Scientist: The target is a Glu/Leu/Phe/Val dehydrogenase from Clostridia, possibly one domain of it: MNAMTEMSNYRHEKVLFVNNEKAGLKAIIAVHNTNLGPAIGGCRLFPYASYDDALFDVLRLSRGMSHKNAVAGLPHGGGKGVIIADPSQKTEAMFEAFAEAVNNLGGDYITAEDVNTTCDDAMVMLRKTKYLCGLPMNSGDPSPFTARGVWQGIRATAKVALGSDDLSGLTIAVQGLGKVGYDLCRLLHESGAKLIVANRSNKAIADKAAAEFGAKVVATEDIMAQECDIFSPNAMGAILNPNTIPNLKCKAVAGGANNQILDDASGLALKARGIFYAPDFVINGGGVINAAAEVDGPYNKDEVLVKVDNIYNTIENILAESKKTGEPEGVIATRYAESLIYG

The starting design is a 91-residue minibinder: HTLSLKFEAAEPDDFLDDLREELEEIVKEGGTIHEAAAAVVDFAIEMGGQLLVQRSQTPEAPKKTKYYFLLEQYGNMDVDNPKARIELTER

Predicted complex (target, then binder):
């Protein structure tokens, strides 16, 4: 089990391994940190090739959740669950067993939906554990809160990179028109921005954006090379890499997609081009802010919105420090998160 | 640095005895705490059930790396009455 050294290197508190043959459950739960409060992170289902691959991923993801929850101002640490399975192998017994494993952590881990787990799967887990959040009947659809946080992060990015948070007259290229990307287009349009949009497969949603927001529709392969003030990636990860960074014609990148930068070398390359970058785990925190409100007390939308709107201030401070020091924004954001966790 | 082992089984078990002997050999040969921890994890995966791995570093002994392992069978961890408790300490 080569990944066990990662637990020590990154200071993970607990790891729970589960092999329940009767329930058909092979799973790992990692609790990275509880200094700020109980760990929050979703349950991912994926056909990992081995327990070692699953362990590496869950250790990486749980630490990422600690950073995300900290910079979002949440009283929560980071955790993650992974189920080693193909999505076609899902059963209710599998999710009931996972929920019982969550209970065995004694409240240190609160789970939620993640890759290949659904609201229906969460309802099955709810039969066996109370340590769940992000349920539709409680906090509702998280997408509007994520879009609002990205919009606030774009405003802060414009202030640092362009001198004003007034978006009127700016050209903003939006990649991805899912729930978050589409609602973001509405907010940007209402702010007076000119939009360029692309969406991989649903051409009808791109045509709708053109009709409703006056957006210019381009092909997916063309969106990153568009001349614009701000590029907003809201779809897939690793889109900022050695092949794409040289072709960027934006002054800044600020979007809701996870894992936008391929690797550290790509982060340095982006910075070397003089392009500002709003760190993905900071700008896209609106969804987890909304979900965490379910467990922190009575749900209060106004209090959620105050925390979501604070993404503006967090992004502004990170980018201003990067502008002053020349250090990559992602490095600054990670150091900030760790200062909140470890003092 | 040195690796030490504490191993407590609730009841006699031939597979737990095999694991104890493997861990004792790792200690005897000057193995690392991560080598020993990997052996415990591999054992638990092969045998089934649950394994809780907890990392600890106390203020009183900050240079001391410590892993606690609670082994359980099928579904439910009983932290008060586990099948086995294993403690690995490296100073």
């Amino acid at each position: 089990m080569n990944a066990m050294t990662e637990m020590s290197n990154y200071r993970h508190e607990k790891v729970l391994f589960v092999n329940n043959e009767k329930a058909g459950l092979k799973a790992i739960i990692a609790v990275h940190n509880t200094n700020l409060g109980p760990a929050i992170g979703g349950c991912r289902l994926f056909p990992y090739a081995s327990y070692d691959d699953a362990l590496f991923d869950v250790l990486r993801l749980s630490r990422g959740m600690s950073h995300k929850n900290a910079v979002a101002g949440l009283p929560h640490g980071g955790g993650k669950g992974v189920i080693i399975a193909d999505p076609s192998q899902k059963t209710e017994a599998m999710f009931e067993a996972f929920a019982e494993a969550v209970n065995n952590l004694g409240g240190d881990y609160i789970t939620a939906e993640d890759v290949n787990t659904t609201c229906d799967d969460a309802m099955v887990m709810l039969r066996k554990t109370k340590y769940l959040c992000g349920l539709p009947m409680n906090s509702g659809d998280p997408s509007p809160f994520t879009a609002r946080g990205v919009w606030q992060g774009i405003r802060a990015t414009a202030k640092v990179a362009l001198g004003s948070d007034d978006l009127s007259g700016l050209t903003i290229a939006v990649q991805g028109l899912g729930k978050v990307g589409y609602d973001l287009c509405r907010l940007l349009h209402e702010s007076g921005a000119k939009l360029i949009v692309a969406n991989r497969s649903n051409k009808a949603i791109a045509d709708k954006a053109a009709a409703e927001f006056g957006a210019k529709v381009v092909a997916t392969e063309d969106i990153m090379a568009q001349e614009c003030d701000i590029f907003s990636p809201n779809a897939m990860g690793a889109i900022l890499n050695p092949n794409t960074i040289p072709n960027l014609k934006c002054k800044a990148v600020a979007g809701g997609a996870n894992n936008q930068i391929l690797d550290d070398a790509s982060g340095l390359a982006l910075k070397a081009r003089g392009i500002f970058y709003a760190p993905d785990f900071v700008i896209n925190g609106g969804g987890v802010i909304n979900a965490a409100a379910e467990v922190d007390g009575p749900y209060n939308k106004d209090e959620v919105l105050v925390k979501v709107d604070n993404i503006y201030n967090t992004i502004e401070n990170i980018l201003a420090e990067s502008k002053k020091t020349g250090e990559p924004e992602g490095v600054i954001a990670t150091r900030y998160a760790e200062s909140l966790i470890y003092g | 640095h040195t690796l030490s082992l504490k191993f407590e089984a609730a009841e006699p078990d031939d597979f737990l005895d095999d694991l104890r002997e493997e861990l004792e050999e790792i200690v005897k040969e000057g193995g690392t705490i991560h080598e020993a921890a990997a052996a415990v994890v591999d054992f638990a995966i092969e045998m089934g059930g649950q394994l809780l791995v907890q990392r600890s570093q106390t203020p009183e002994a900050p240079k001391k790396t410590k892993y606690y392992f609670l082994l359980e069978q099928y579904g439910n961890m009983d932290v008060d009455n586990p099948k086995a408790r294993i403690e690995l300490t490296e100073r």

Where do they meet?

Colleague: Near the target's N terminus. The binder's second strand pairs with the target strand spanning E13 to N19, while its second helix lies against target M1, M4, T5 and S8. All structures here are modeled, and the effects on binding are estimates that no experiment has tested.

Scientist: The first round makes L51F+R55I in the second strand. What happens?

Colleague: Predicted affinity falls. Binder F51 keeps leucine's backbone hydrogen bond and packing with target F17. I55 removes a positive charge near target R11, but gives up arginine's packing there and its hydrogen bond to the H12 backbone. The helix also loses touch with target M1. Either substitution could be responsible.

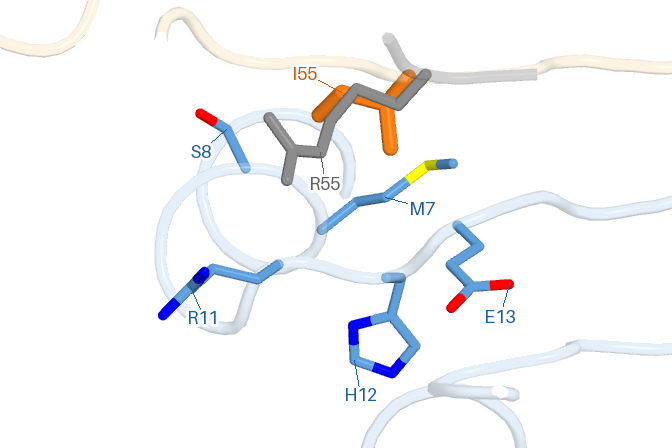
R55I is shown with target M7, S8, R11, H12 and E13, with the old side chain gray, the new one orange and target residues blue. Dashes in these pictures mark polar contacts in a single prediction; the description keeps to bonds found in a majority of the models.

Scientist: Back on the starting sequence, what about H34Q+Q50N, in the second helix and second strand?

Colleague: Again predicted affinity falls. Binder H34 rests against target T5 and S8, which glutamine only grazes. The shorter N50 bonds to the target's N19 backbone but loses glutamine's contacts with V18 and N104. Backbone bonds from binder I45 and G49 to N19 also disappear, so the trade looks poor.

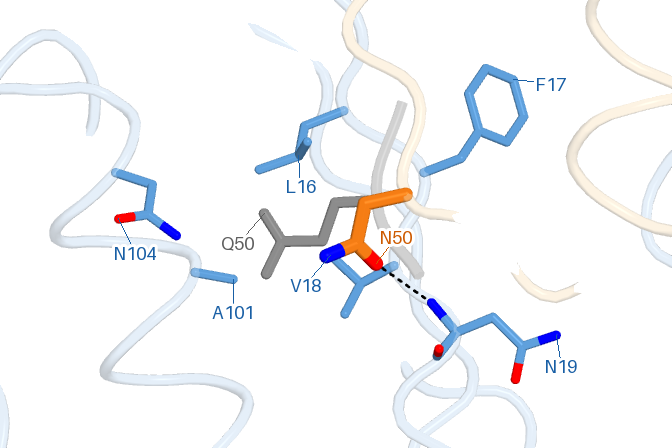
Q50N is shown with target L16, F17, V18, N19, A101 and N104.

Scientist: And L51M+R55K?

Colleague: Predicted affinity falls sharply. Binder M51 retains the contacts with target F17. K55 keeps the positive charge, but loses close packing with target M7 and R11 and the hydrogen bonds to H12 and E13. Arginine's reach and broad guanidinium group may matter more than its charge, though the paired substitutions cannot establish that.

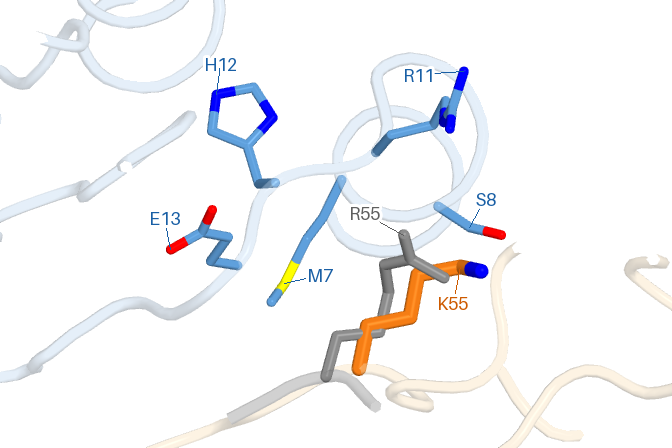
R55K is shown with target M7, S8, R11, H12 and E13.

Scientist: What does M77Y do, in a binder loop?

Colleague: Predicted affinity holds about level, and the parent sequence stays as it is. Methionine and tyrosine both lean on target N104, so the ring seems to fit without adding anything.

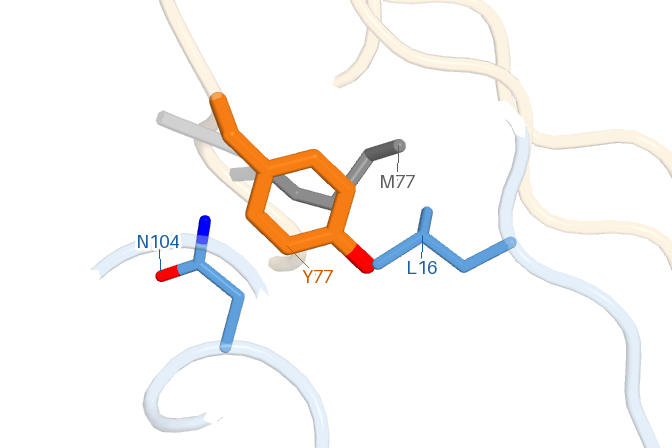
M77Y is shown with target L16 and N104.

Scientist: How does D42E+Q50L fare, in the second helix and second strand?

Colleague: Predicted affinity rises, making this the parent sequence. Binder D42 scarcely reaches target M1, whereas glutamate, one carbon longer, hydrogen-bonds to its backbone. L50 gives up the hydrogen bond to target N104 but stays against V18, a natural partner for a nonpolar side chain. Either substitution, or both, could supply the gain.

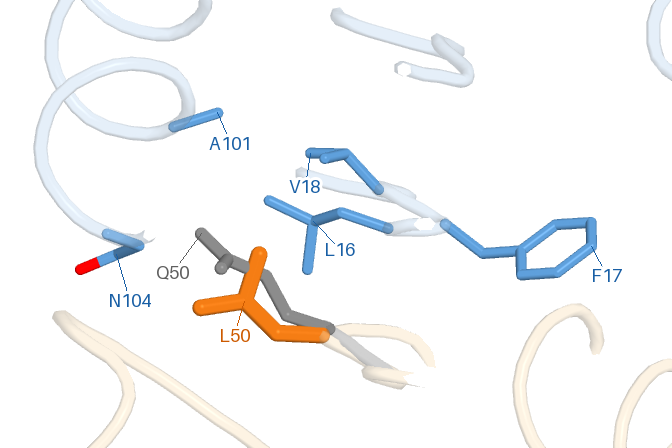
Q50L is shown with target L16, F17, V18, A101 and N104.

Scientist: From that parent sequence, what comes of L52E+N76Q?

Colleague: A steep fall in predicted affinity, and the binder can no longer be placed reliably on the target. In the parent, binder L52 lies against target K14 and L16, while loop residue N76 only skims target E100 and N104. Putting a charge against nonpolar L16 may be costly even with a lysine nearby, but the new contacts are unknown.

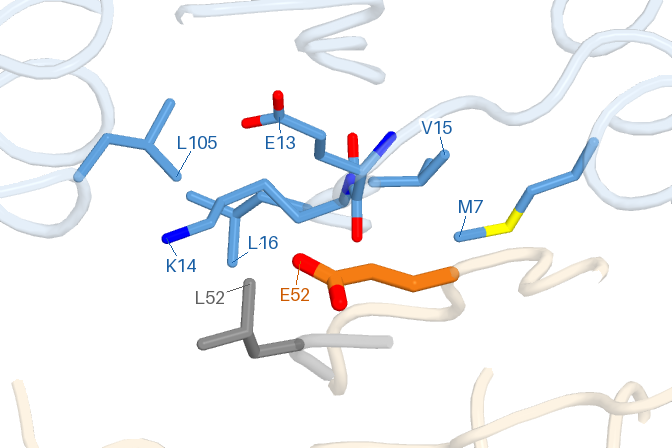
L52E is shown with the variant laid onto the earlier design's pose, beside target M7, E13, K14, V15, L16 and L105.

Scientist: What about A37L+L51F?

Colleague: Predicted affinity falls a long way. In the helix, binder A37 brushes target M4, while the larger leucine reaches M7. F51 keeps its backbone bond to target F17 but loses the packing, and some helix contacts with target M1, T5 and N19 go. The added bulk may push the helix out of position.

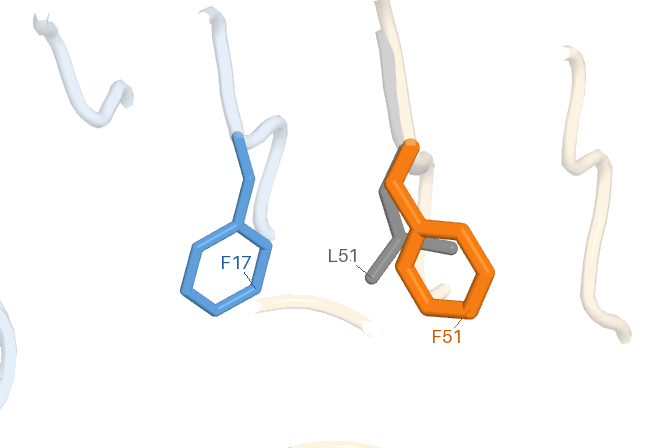
L51F is shown with target F17.

Scientist: And the round with E42R+L51V?

Colleague: Here too predicted affinity falls heavily. Binder R42 loses glutamate's bond to target M1 and finds no lasting partner. V51 keeps both kinds of contact with target F17, while binder R55 slips off target M7. This fits a useful role for E42, although the smaller valine may share the blame.

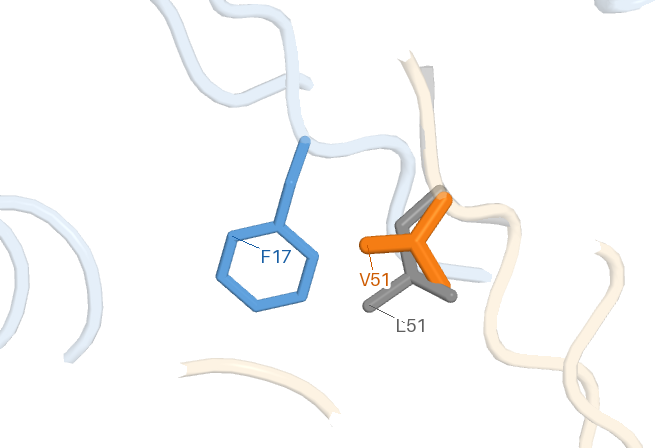
L51V is shown with target F17.

Scientist: What happens with the adjacent substitutions L51F+L52V?

Colleague: They bring a large fall in predicted affinity. Binder position 51 moves from target F17 to L16, and position 52 from K14 and L16 to F17, suggesting that the strand pairing has shifted. Binder Y74 picks up target V18 and the A97 backbone, but binder L50 and R55 lose target V18 and M7, respectively.

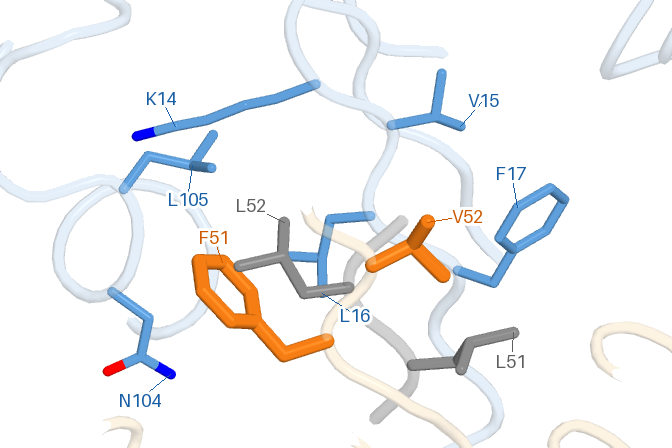
L51F+L52V is shown with target K14, V15, L16, F17, N104 and L105.

Scientist: How about Q54T, farther along that strand?

Colleague: With this substitution predicted affinity rises, and it joins the parent sequence. Binder Q54 rests on target K14, whereas threonine makes only glancing contact with M7, E13 and K14, so the contacts do not explain the gain. Threonine's branched side chain generally favors strands and might steady this one.

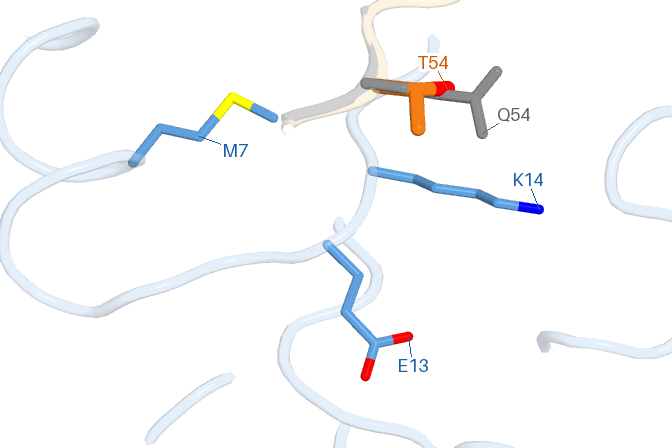
Q54T is shown with target M7, E13 and K14.

Scientist: What follows from Q57E+T65E, in the second and third strands?

Colleague: Predicted affinity rises, and both are carried forward. Neither original residue has a stable target contact. Now binder E57 forms a salt bridge with target R11, and E65 hydrogen-bonds to target S8. Binder R55 loses its bonds to the target's R11 and H12 backbone, but its charge no longer sits close to R11. Better charge pairing plausibly helps, though neither glutamate is tried alone.

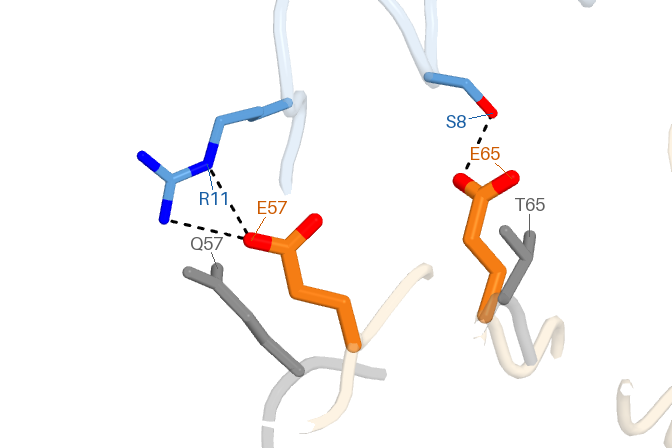
Q57E+T65E is shown with target S8 and R11.

Scientist: And P62L, in a loop?

Colleague: Predicted affinity falls steeply. Neither proline nor leucine makes lasting contact with the target, so the effect looks indirect. Binder V41 loses its packing with target M4, E42 its bond to M1, and R55 its packing with S8. Proline restricts the backbone and may help keep the neighboring strands in place.

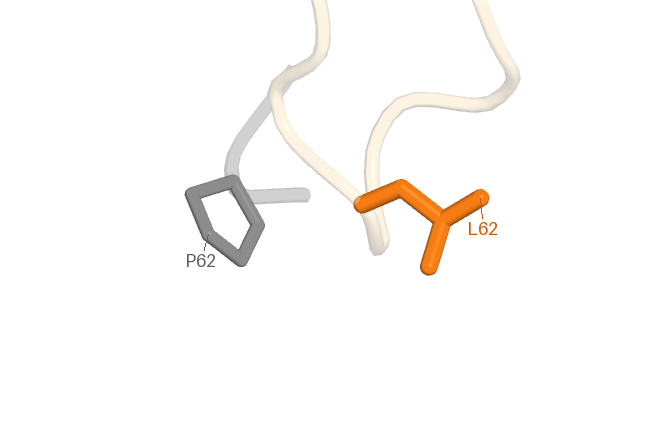
P62L is shown with the old binder laid onto the new pose and no target residue close enough to draw.

Scientist: What does R55A+M77Y give?

Colleague: A sharp fall in predicted affinity, with no dependable placement of the binder. In the parent, binder R55 lies along target M7, S8 and R11, and M77 contacts target N104. Since M77Y alone is about neutral on the starting sequence, removing arginine's long side chain is the likelier cause.

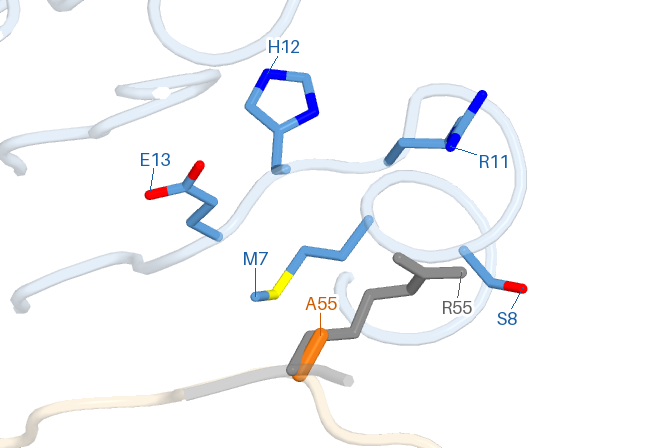
R55A is shown with target M7, S8, R11, H12 and E13.

Scientist: And H34S+L51F?

Colleague: Against the parent sequence, predicted affinity falls. Binder S34 seems too small to reproduce histidine's packing against target T5 and S8 or its hydrogen bond to S8. F51 keeps its contacts with target F17, which binder I45 now also touches, but E42 lets go of target M1. The two effects cannot be separated.

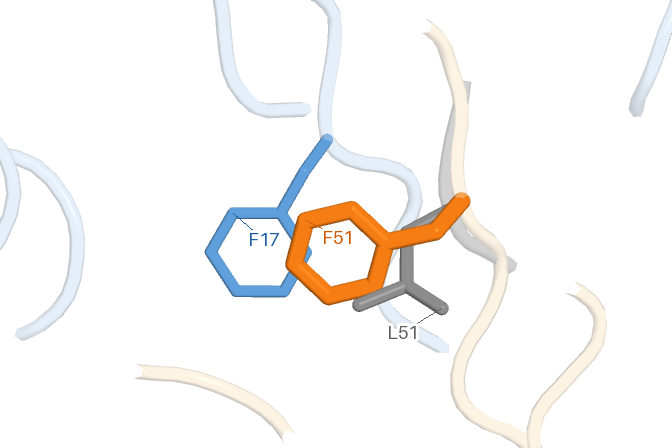
L51F is shown beside target F17.

Scientist: Which design is best overall?

Colleague: The one carrying D42E+Q50L+Q54T+Q57E+T65E: HTLSLKFEAAEPDDFLDDLREELEEIVKEGGTIHEAAAAVVEFAIEMGGLLLVTRSETPEAPKKEKYYFLLEQYGNMDVDNPKARIELTER

Its predicted affinity is far above the starting design's, and its interface is modeled with confidence.

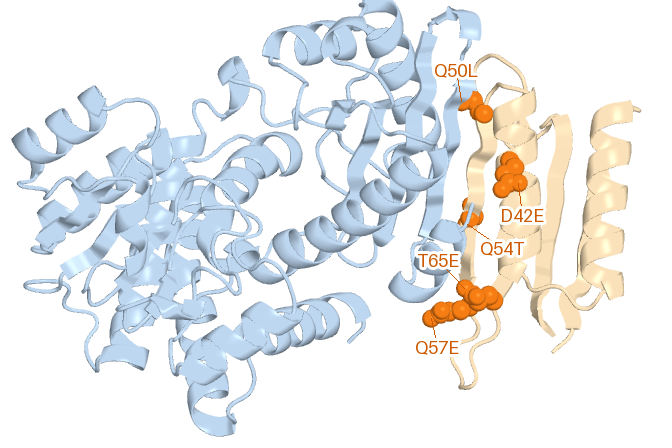
The whole final complex is shown with the target pale blue, the binder pale orange and side chains that differ from the start as orange spheres.

Scientist: So what does this target want from a binder?

Colleague: The predictions favor a paired strand, with the backbones of binder G49, L51, V53 and R55 bonded to target N19, F17, V15 and E13. Leucines at binder positions 50 to 52 and valine at 53 cover target V18, F17, L16 and M7, followed by threonine at 54 and arginine at 55.

On the binder's helix, they favor histidine at 34 against target T5 and S8, nonpolar residues at 38, 41 and 45, and glutamate at 42 to reach target M1. Glutamates at binder 57 and 65 complement target R11 and S8, while position 77 accepts methionine or tyrosine in the starting design.

They argue against replacing binder P62 or R55, shrinking H34, enlarging A37, reversing the charge at 42 or adding one at 52. Every variant that replaces L51 also fares worse. Of these cautions, only the one about P62 rests on a lone substitution; the rest are inferred from pairs.